A tyrosine on a helix near the C terminus is the most distinctive residue of this site on a HypC/HybG/HupF family hydrogenase formation chaperone from Thermodesulfobacteriaceae. The binder is an antibody Fv. All structures and binding outcomes described here are computed predictions rather than measurements.

Target sequence: MCLAYPYQILEITGPFTAKATVDGVSKEIYISLIGEPLRPGDWVLVHVDFAIQKIDEKTALETLKAYYEIFSKQYI

Starting Fv: VH: QVQLVQSGAEVKKPGASVKVSCKAFGYTFTSYDIHWVRQAPGQGLEWVGWIDPRFGNTNYAQKFQGRVTMTRDTSISTAYMELSRLRSDDTAVYYCARGGRPLFGLVIWGQGTMVTVSS VL: DIQMTQSPSSVSASVGDRVTIACRASESVYSQVNWYQQRPGKAPQLLIYATDLLHSGVPSRFSGSGSGTDFTLTINSLQPEDFATYYCQQSRSLLYTFGGGTKLEIK

Modelled complex:
Amino acid sequence: MCLAYPYQILEITGPFTAKATVDGVSKEIYISLIGEPLRPGDWVLVHVDFAIQKIDEKTALETLKAYYEIFSKQYI
Amino acid sequence: QVQLVQSGAEVKKPGASVKVSCKAFGYTFTSYDIHWVRQAPGQGLEWVGWIDPRFGNTNYAQKFQGRVTMTRDTSISTAYMELSRLRSDDTAVYYCARGGRPLFGLVIWGQGTMVTVSS
Amino acid sequence: DIQMTQSPSSVSASVGDRVTIACRASESVYSQVNWYQQRPGKAPQLLIYATDLLHSGVPSRFSGSGSGTDFTLTINSLQPEDFATYYCQQSRSLLYTFGGGTKLEIK
């Protein structure tokens, strides 16, 4: 069971905040838990509006594909 | 139910500007990005850019940088694309489109707005 | 910019035929390729997303495959309503790009 969802950093908006996007859905997230610099184009796992882990692009896109396969079969 | 409704056709002279509107119905406007895609007569699809309606951030294809401005008015759930310094090769149908959740791809398309640029 | 090269630019086929359309990315887009169908005078419609996942309501005669840089759309047993133009599109980058299109015409 996966409780976090991949988002791509769109813009760093402050020392602890960023705008992030995936699939045309954008939101502001808190990046204070990430122990390294983030920049536009980076991928993070997001749980309840917090980035909890930086992940590489390949991992992010593979995770999204897996979620799409599971969730799209459940949605009309 | 969920739909995007665009403003009507426009005829413009070279050097003018055009502003196309895209009104969203049936969903929370600020939760999804709006993309703009154009298609010249007899030609393929060309991505112009996108706007994040919540924050107002934009991303434009390099070809349009400096001539296109995308805005929105969240109080009326409407996105806008303005293209300036028009020339004849800007003649096209302009579409707005929205992605699906949790899908990538452009799932919901407006009906298109014909913009004709002629002297 | 990621370029999407689509081939052929047009194809003539008969009802019942199997048609394959190719799309090549200038660099890896992983599985981030979508396919659209556009009937004359209409807005495009999403057929396939993430390479091989059918959008809701799309007939099972449509399928997609590929990974990395090389992708295909296959239509098994063409129907009269399938005569349209088809576009691939990459969504790996924040700056989307479309292929040039493939016009599928009745023979």
């Amino acid at each position: 069971m996966c409780l976090a969802y991949p988002y791509q950093i769109l813009e760093i908006t402050g020392p602890f905040t960023a705008k992030a996007t995936v699939d045309g859905v954008s939101k502001e997230i808190y990046i204070s838990l990430i122990g390294e610099p983030l920049r536009p184009g980076d991928w993070v796992l997001v749980h309840v509006d917090f980035a909890i882990q930086k992940i590489d692009e390949k991992t992010a896109l593979e995770t999204l594909k897996a979620y799409y396969e599971i969730f799209s079969k459940q949605y009309i | 139910q969920v739909q995007l409704v665009q403003s009507g056709a426009e005829v413009k002279k070279p050097g003018a500007s055009v502003k196309v509107s895209c009104k969203a119905f049936g969903y929370t406007f600020t939760s999804y990005d709006i993309h703009w895609v154009r298609q010249a007569p007899g030609q393929g699809l060309e991505w112009v850019g996108w706007i994040d309606p919540r924050f107002g951030n934009t991303n434009y294809a390099q070809k349009f940088q400096g001539r296109v401005t995308m805005t929105r008015d969240t109080s009326i759930s409407t996105a806008y694309m303005e293209l300036s310094r028009l020339r004849s090769d800007d003649t096209a149908v302009y579409y707005c489109a929205r992605g699906g959740r949790p899908l990538f791809g452009l799932v919901i398309w407006g009906q298109g707005t014909m913009v004709t640029v002629s002297s | 910019d990621i370029q999407m090269t689509q081939s052929p630019s047009s194809v003539s086929a008969s009802v019942g035929d199997r048609v394959t359309i190719a799309c090549r990315a200038s660099e890896s887009v992983y599985s981030q390729v979508n396919w659209y169908q556009q009937r004359p005078g209409k807005a495009p419609q999403l057929l396939i997303y993430a390479t091989d996942l059918l959008h809701s309501g799309v007939p099972s005669r449509f399928s997609g495959s590929g990974s990395g840089t090389d992708f295909t759309l296959t239509i098994n047993s063409l129907q009269p309503e399938d005569f349209a133009t088809y576009y691939c599109q990459q969504s790996r980058s924040l700056l989307y790009t479309f292929g040039g299109g493939t016009k599928l015409e009745i023979k």

Binder residues carry the prefix VH or VL and are numbered sequentially along each chain; residues without a prefix belong to the target. Initially, VL lies against the helical part of the site, which includes that tyrosine, Tyr68, along with Glu57, Leu61 and Lys65. VH covers the strands bearing Leu10, Lys19 and Val25 to Glu28, and the loop formed by Asp23 and Gly24. Each mutant is made from and compared with the parent, the best design up to that point.

The first mutant modeled is VH P102Y + VL A50K + VL D52Y, and it appears to impair binding. In the parent, VH Pro102 only grazes the target, VL Ala50 rests against Lys65 and Tyr68, and VL Asp52 forms a salt bridge with Lys65. The mutant cannot be placed reliably on the target. Removing an acid and adding a lysine beside Lys65 is plausibly unfavorable, but no single swap can be blamed.

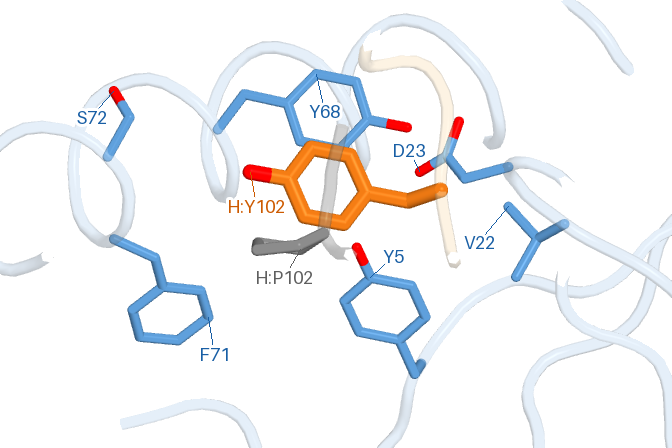
VH P102Y is overlaid on the parent's pose, with the old side chain in gray, the new one in orange, and target residues including Tyr5, Asp23, Tyr68 and Phe71 in blue. Each close-up shows one of several predicted models, with close polar atoms joined by dashes; the discussion ignores those that don't recur across predictions.

In terms of predicted binding, VL Y30E is a step backward from the parent. VL Tyr30 lies across Glu57, Lys58 and Leu61, whereas the mutant has no dependable binding geometry. Glutamate probably covers Leu61 less well than a ring does, and it brings negative charge toward Glu57.

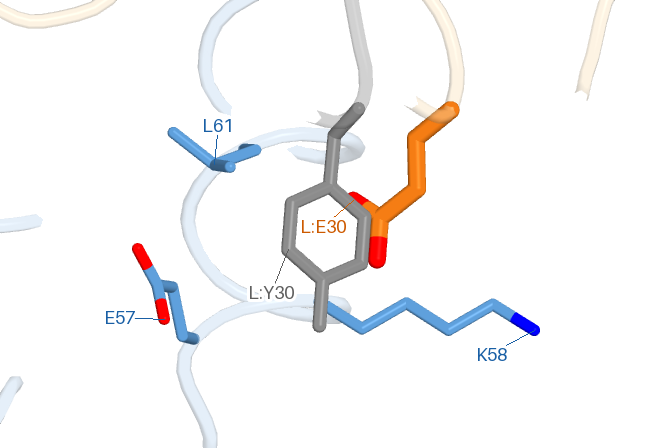
VL Y30E is shown beside Glu57, Lys58 and Leu61.

When VH F104R is introduced, the modeled complex is about as tight as before, and the swap is not retained. The backbone hydrogen bond to Asp23 persists. Arginine gives up packing against Asp23, leans on Tyr68 and Tyr75, and adds hydrogen bonds to Tyr68 and the Ser72 backbone, without any evident net benefit.

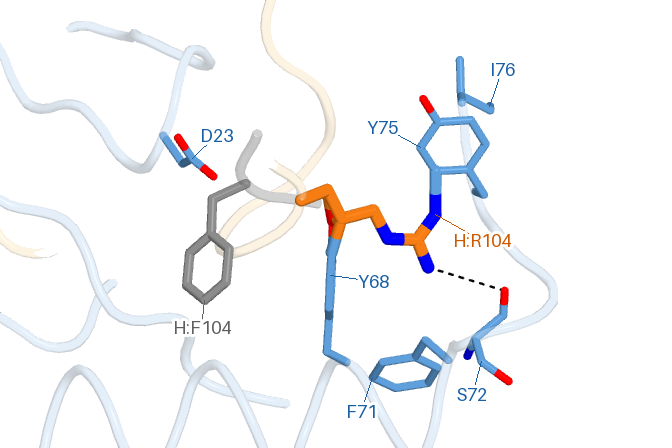
VH F104R is shown with Asp23, Tyr68, Ser72 and Tyr75.

The computed effect of VH D52T on binding, judged against the parent, is an improvement, and this mutant becomes the parent. Both side chains merely brush Leu10 and Ser26, so local contacts do not explain the gain. Elsewhere, VH Arg101 acquires hydrogen bonds to Gln8 and the Asp23 backbone and VH Pro102 meets Trp43, while VH Asp33 releases Gly24 and VH Asn57 loses its bond to Lys19. The benefit may therefore be indirect.

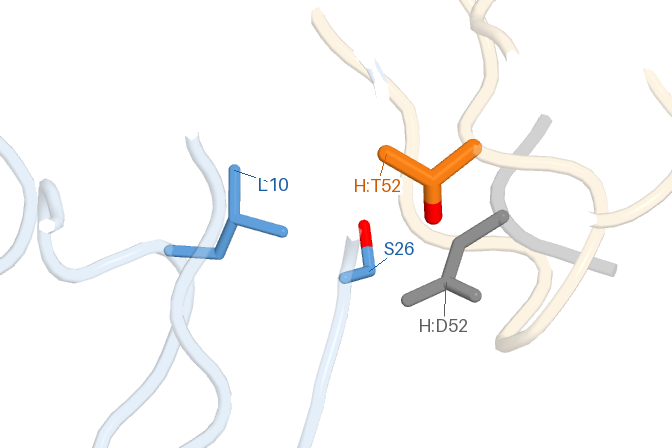
VH D52T is shown near Leu10 and Ser26.

It seems from the prediction that the VH F104P mutant binds far more strongly than the parent, which it replaces. The phenylalanine contacts Asp23 and Tyr68, whereas proline keeps only Tyr68. The Fv shifts on the target, restoring the contact of VH Tyr32 with Val25 and the backbone hydrogen bond between VH Asp33 and Gly24, while the recent contacts with Gln8 and Trp43 disappear. Proline restricts backbone motion, so it may hold CDR-H3 in a shape that lets CDR-H1 settle against the target loop.

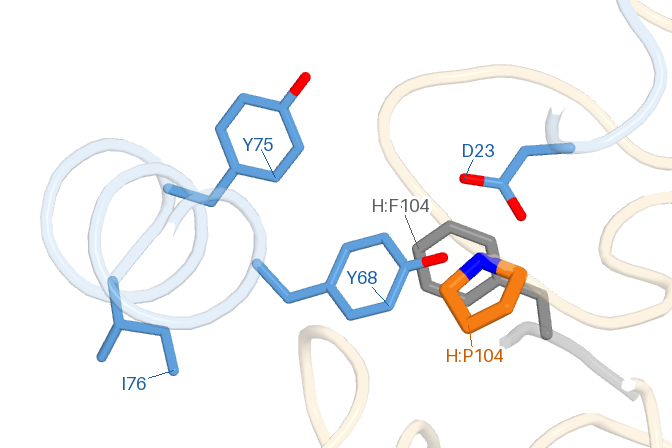
VH F104P is shown with Asp23, Tyr68, Tyr75 and Ile76.

The VH Y32R + VH F55T + VL S31D mutant, modeled in complex with the target, is seemingly a weaker binder and is set aside. VH Arg32 preserves the contact with Val25, and VL Asp31 adds a salt bridge to Lys65. VH Thr55, however, makes no lasting contact where phenylalanine covers Lys19, Ser26 and Lys27. That loss is a plausible cause, although the swaps are not separated here.

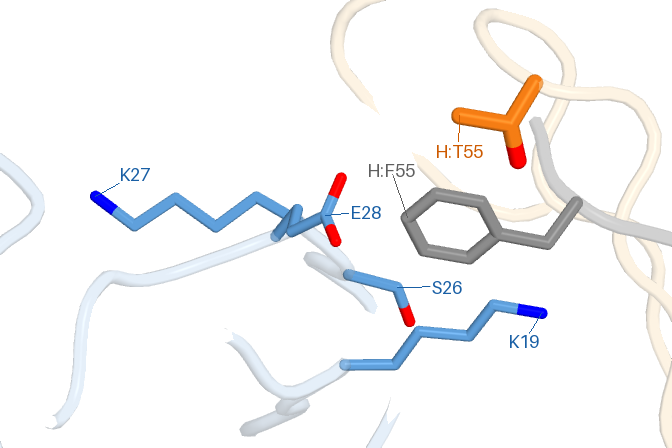
The VH F55T swap is shown with Lys19, Ser26, Lys27 and Glu28.

Modeled next is VH D33N, which appears to leave binding essentially unaffected, so the parent stands. Like aspartate, asparagine pairs its backbone with Gly24 and hydrogen bonds to Ser26. It also bonds to Thr21, but VL Leu94 moves from Thr21 to Gln8, and the small rearrangements may cancel out.

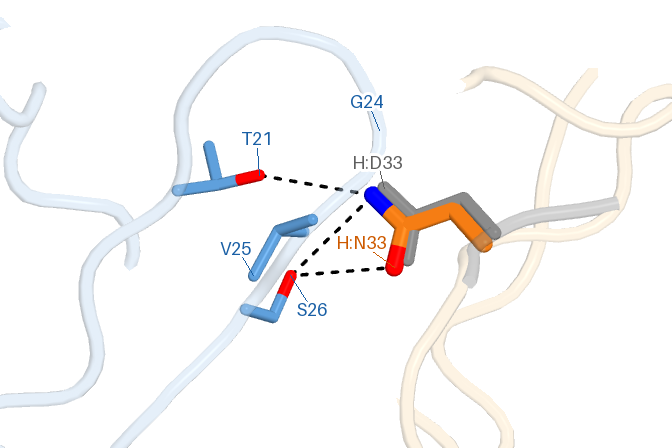
VH D33N is shown among Thr21, Gly24, Val25 and Ser26.

For predicted binding, VH F55Q is a loss relative to the parent. Glutamine still reaches Lys19 but leaves Ser26 and Lys27, and VH Arg101 loses contact with Tyr5 and Tyr7. A flat ring probably suits this strand surface, with its long lysine methylene chains, better than a flexible amide does.

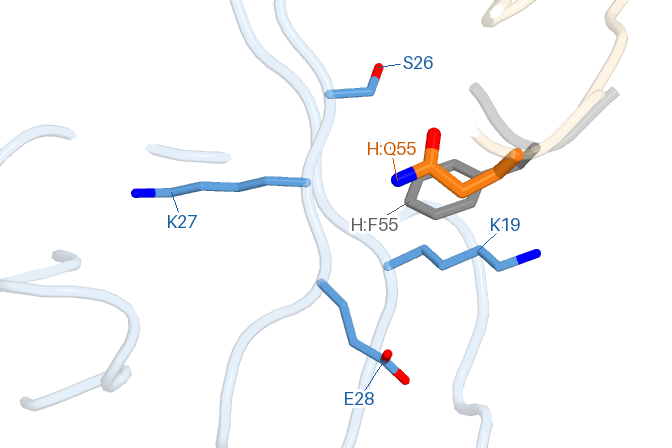
VH F55Q is shown against Lys19, Ser26, Lys27 and Glu28.

With VH F55A in place, the complex is predicted to be weaker. Alanine likewise retains only Lys19, this time with no accompanying changes elsewhere. This supports the inference that coverage of Ser26 and Lys27 is what makes the phenylalanine valuable.

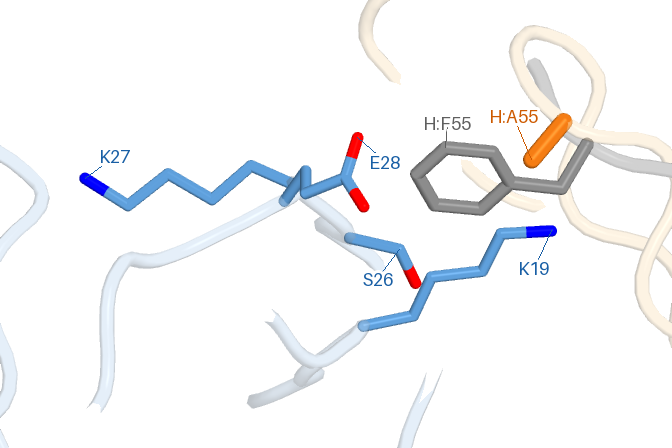
VH F55A is shown facing Lys19, Ser26, Lys27 and Glu28.

The expected effect of VL L53I on binding is neutral, and the parent is unchanged. Both isomers sit against Lys65, Tyr68 and Glu69, which suggests that this patch of helix accepts an aliphatic side chain with either branching pattern.

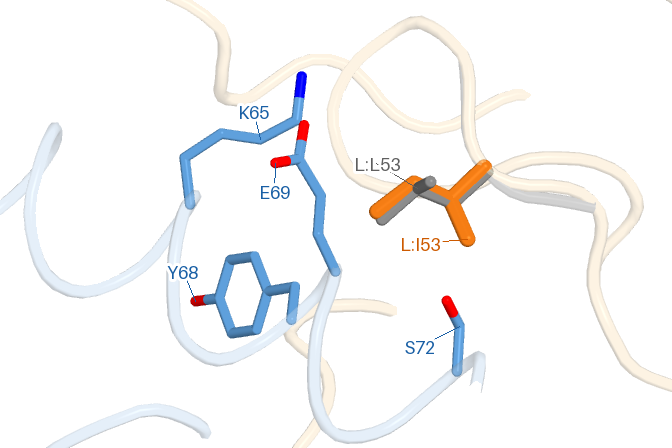
VL L53I is shown alongside Lys65, Tyr68, Glu69 and Ser72.

The VH N57H mutant seems, as modeled, to bind about as strongly as the parent and is not carried forward. Asparagine hydrogen bonds to Glu11 and Lys19, whereas histidine rests on Leu10. Ring packing apparently compensates for the lost polar contacts.

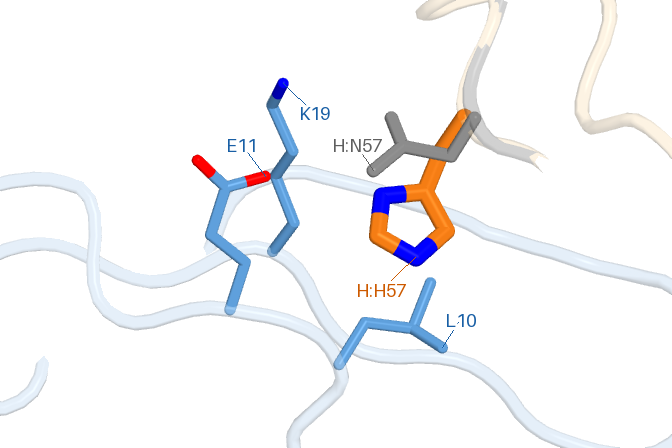
VH N57H is shown with Leu10, Glu11 and Lys19.

Modeled with the target, VH G100H is seemingly no different as a binder, and glycine stays. The backbones of VH Gly100 and VH Arg101 hydrogen bond to that of Asp23 in the parent. These bonds vanish in the mutant, and histidine only skims Ile76. The contacts do not explain why this loss is tolerated.

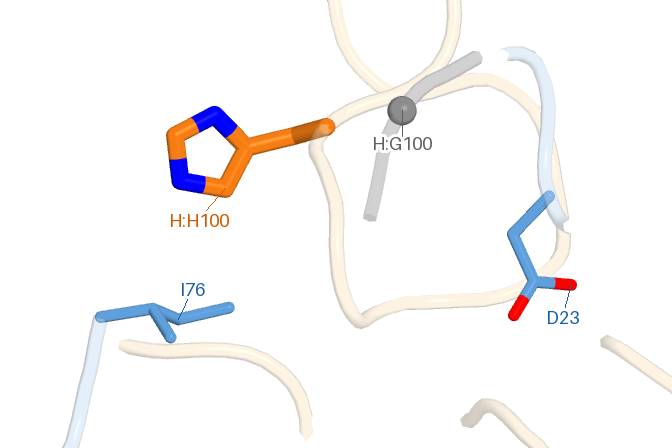
VH G100H is shown with Asp23 and Ile76.

In the model of VL Y30D, binding appears impaired. Tyrosine covers Lys58 and Leu61 in the current parent, while aspartate keeps only Leu61 and sits close to the like charge of Glu62. Reduced packing and repulsion from nearby glutamates could account for both acidic swaps at this position.

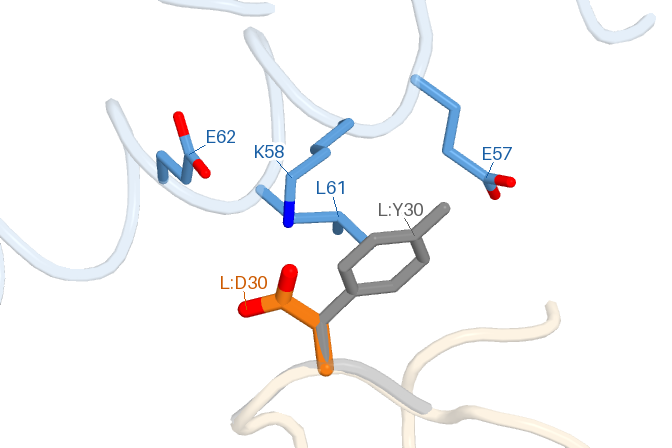
VL Y30D is shown beside Glu57, Lys58, Leu61 and Glu62.

In terms of computed binding, VH F55Y + VH G100R + VH P104S is a large step backward. VH Tyr55 keeps the contacts of phenylalanine. VH Arg100 exchanges the backbone bond to Asp23 for packing there and a bond to the Gln74 backbone, and VH Ser104 leaves Tyr68. The Fv shifts, and CDR-H1 loses its hold on Gly24 and Val25. This largely reverses the changes that accompany VH F104P, so removal of the proline is a likely, though not isolated, cause.

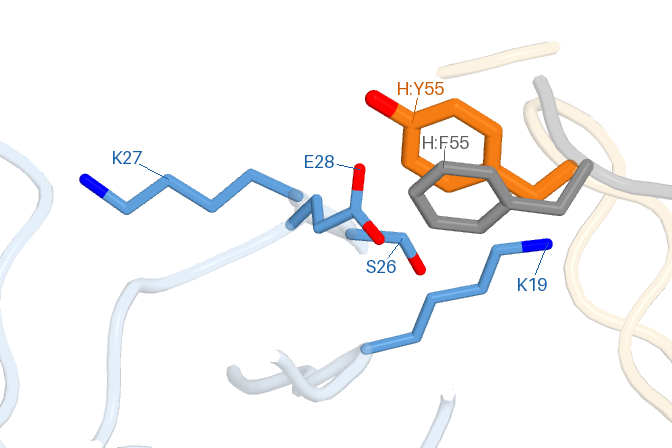
The VH F55Y swap is shown with Lys19, Ser26, Lys27 and Glu28.

When VH D33N + VH P102N + VL L53I is introduced, the predicted complex is tighter, and all three swaps pass into the new parent. VH Asn102 keeps the proline's contact with Phe71 and adds a hydrogen bond to Tyr5. VH Asn33 gains Thr21 and Val25, while VL Ile53 holds Tyr68 and Glu69 but not Lys65. VH Gly100 now pairs with the Gly24 backbone, as VH Arg101 gives up contacts with Tyr5, Tyr7 and Asp23. Since the other two swaps are neutral singly, VH P102N may be responsible, but it is not tested alone and the gain could require the combination.

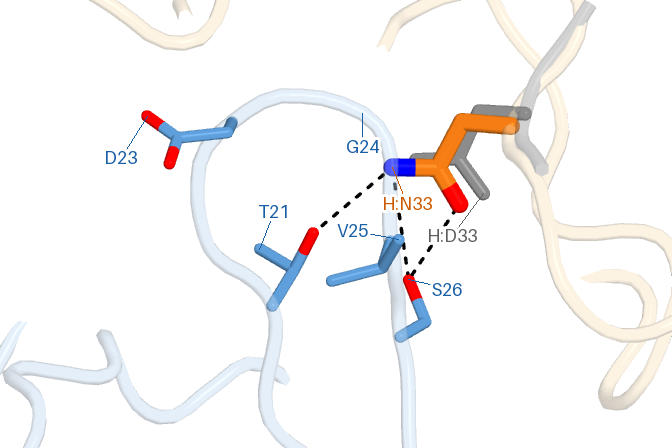
The VH D33N swap is shown with Thr21, Asp23, Gly24, Val25 and Ser26.

Judged against this parent, the effect of VH L103T + VH P104Y + VL I53K is a large reduction in predicted binding. Beforehand, VH Leu103 hardly engages the target, while VH Pro104 and VL Ile53 both lie against Tyr68. The mutant yields no trustworthy arrangement, so its contacts are unknown. Loosening CDR-H3 and altering the nonpolar surroundings of Tyr68 may both contribute.

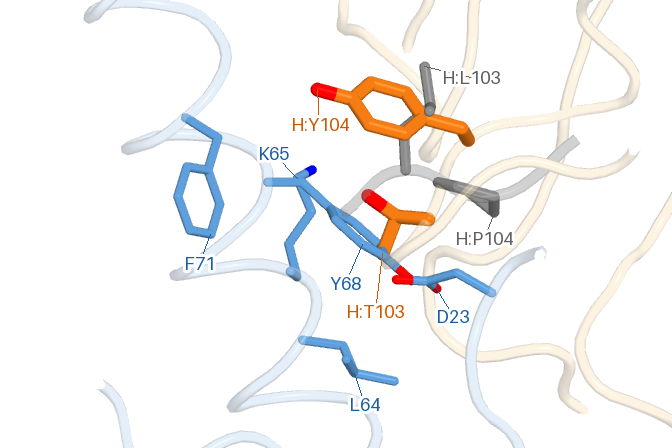
VH P104Y and VH L103T are overlaid on the parent's pose near Asp23, Leu64, Lys65, Tyr68 and Phe71.

It seems that the modeled VH Y32N + VH P104L + VL S31M mutant binds far less strongly than the parent. VH Asn32 trades packing on Val25 for a backbone bond to Gly24, and VH Asn33, VH Trp50 and VH Thr52 lose packing on Val25, Thr21 and Ser26, respectively. VH Leu104 touches Asp23 as well as Tyr68, and VL Met31 reaches Leu61 as well as Lys65. The contacts of CDR-H3 with Gln8 and Trp43 return, again hinting that proline matters for loop shape, although the other swaps may share the blame.

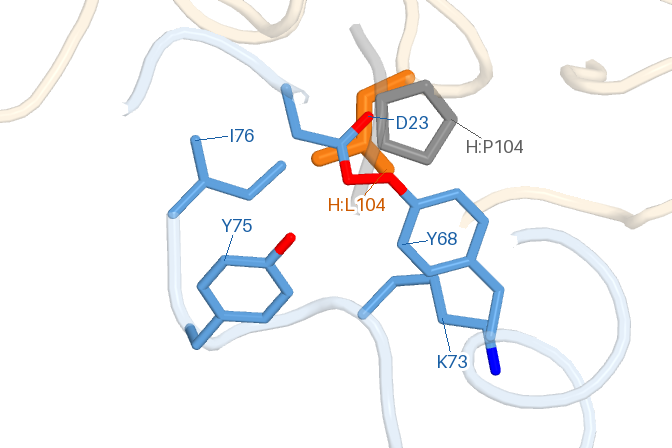
The VH P104L swap is shown with Asp23, Tyr68, Lys73, Tyr75 and Ile76.

The VH L103H mutant, modeled in the complex, is seemingly a weaker binder and is not kept. Leucine makes only glancing contact with Asp23, Gly24 and Tyr68, whereas histidine presses against Tyr68. Meanwhile, VH Gly100 loses its backbone bond to Gly24, VH Asn33 leaves Val25 and VH Trp50 leaves Thr21. These losses may outweigh the gains, which include another bond from VH Asn33 to Gly24.

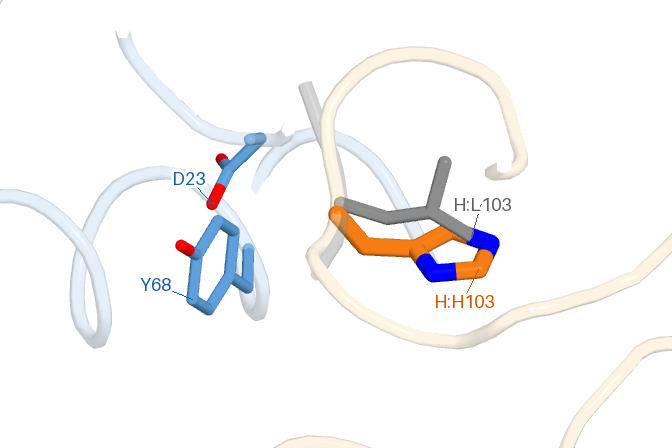
VH L103H is shown with Asp23 and Tyr68.

The best design overall carries VH D33N + VH D52T + VH P102N + VH F104P + VL L53I. It is predicted to bind far better than the starting Fv, and its interface is modeled with confidence.

Final Fv: VH: QVQLVQSGAEVKKPGASVKVSCKAFGYTFTSYNIHWVRQAPGQGLEWVGWITPRFGNTNYAQKFQGRVTMTRDTSISTAYMELSRLRSDDTAVYYCARGGRNLPGLVIWGQGTMVTVSS VL: DIQMTQSPSSVSASVGDRVTIACRASESVYSQVNWYQQRPGKAPQLLIYATDILHSGVPSRFSGSGSGTDFTLTINSLQPEDFATYYCQQSRSLLYTFGGGTKLEIK

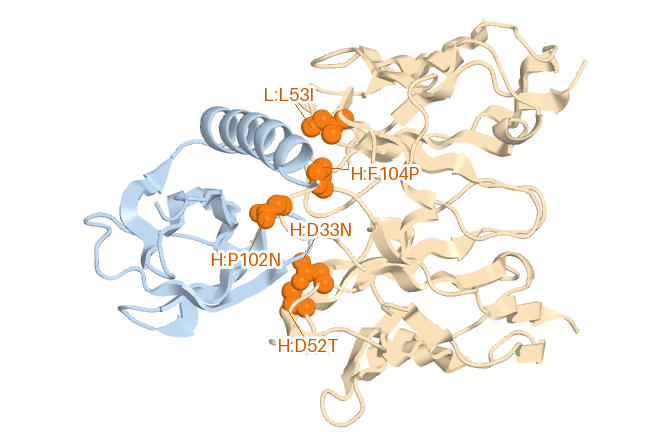
The whole final complex is shown with the target in pale blue, the binder in pale orange, and the side chains that differ from the start as orange spheres.

The predictions favor a binder that holds the loop around Gly24 and the helix around Tyr68 together. The clearest preference is for proline at VH 104, against Tyr68, probably because it shapes CDR-H3. The Gly24 backbone pairs with VH 33 and VH 100, while VH Tyr32 covers Val25. On the strands, the models favor a phenylalanine ring at VH 55, spanning Lys19, Ser26 and Lys27, and threonine over aspartate at VH 52. Asparagine at VH 102, bonding to Tyr5, is favored in the company of VH Asn33 and VL Ile53. On the helical side, the favored design has tyrosine at VL 30 over Lys58 and Leu61 and an aliphatic residue at VL 53. It also keeps salt bridges from VL Asp52 to Lys65 and from VL Arg92 to Glu57, though neither is tested in isolation.

The predictions disfavor acids at VL 30, small or flexible polar residues at VH 55, and histidine at VH 103, and every combination that removes VH Pro104 fares far worse. An added hydrogen bond or salt bridge does not by itself signal better predicted binding, so each swap is best judged by its effect on the whole interface.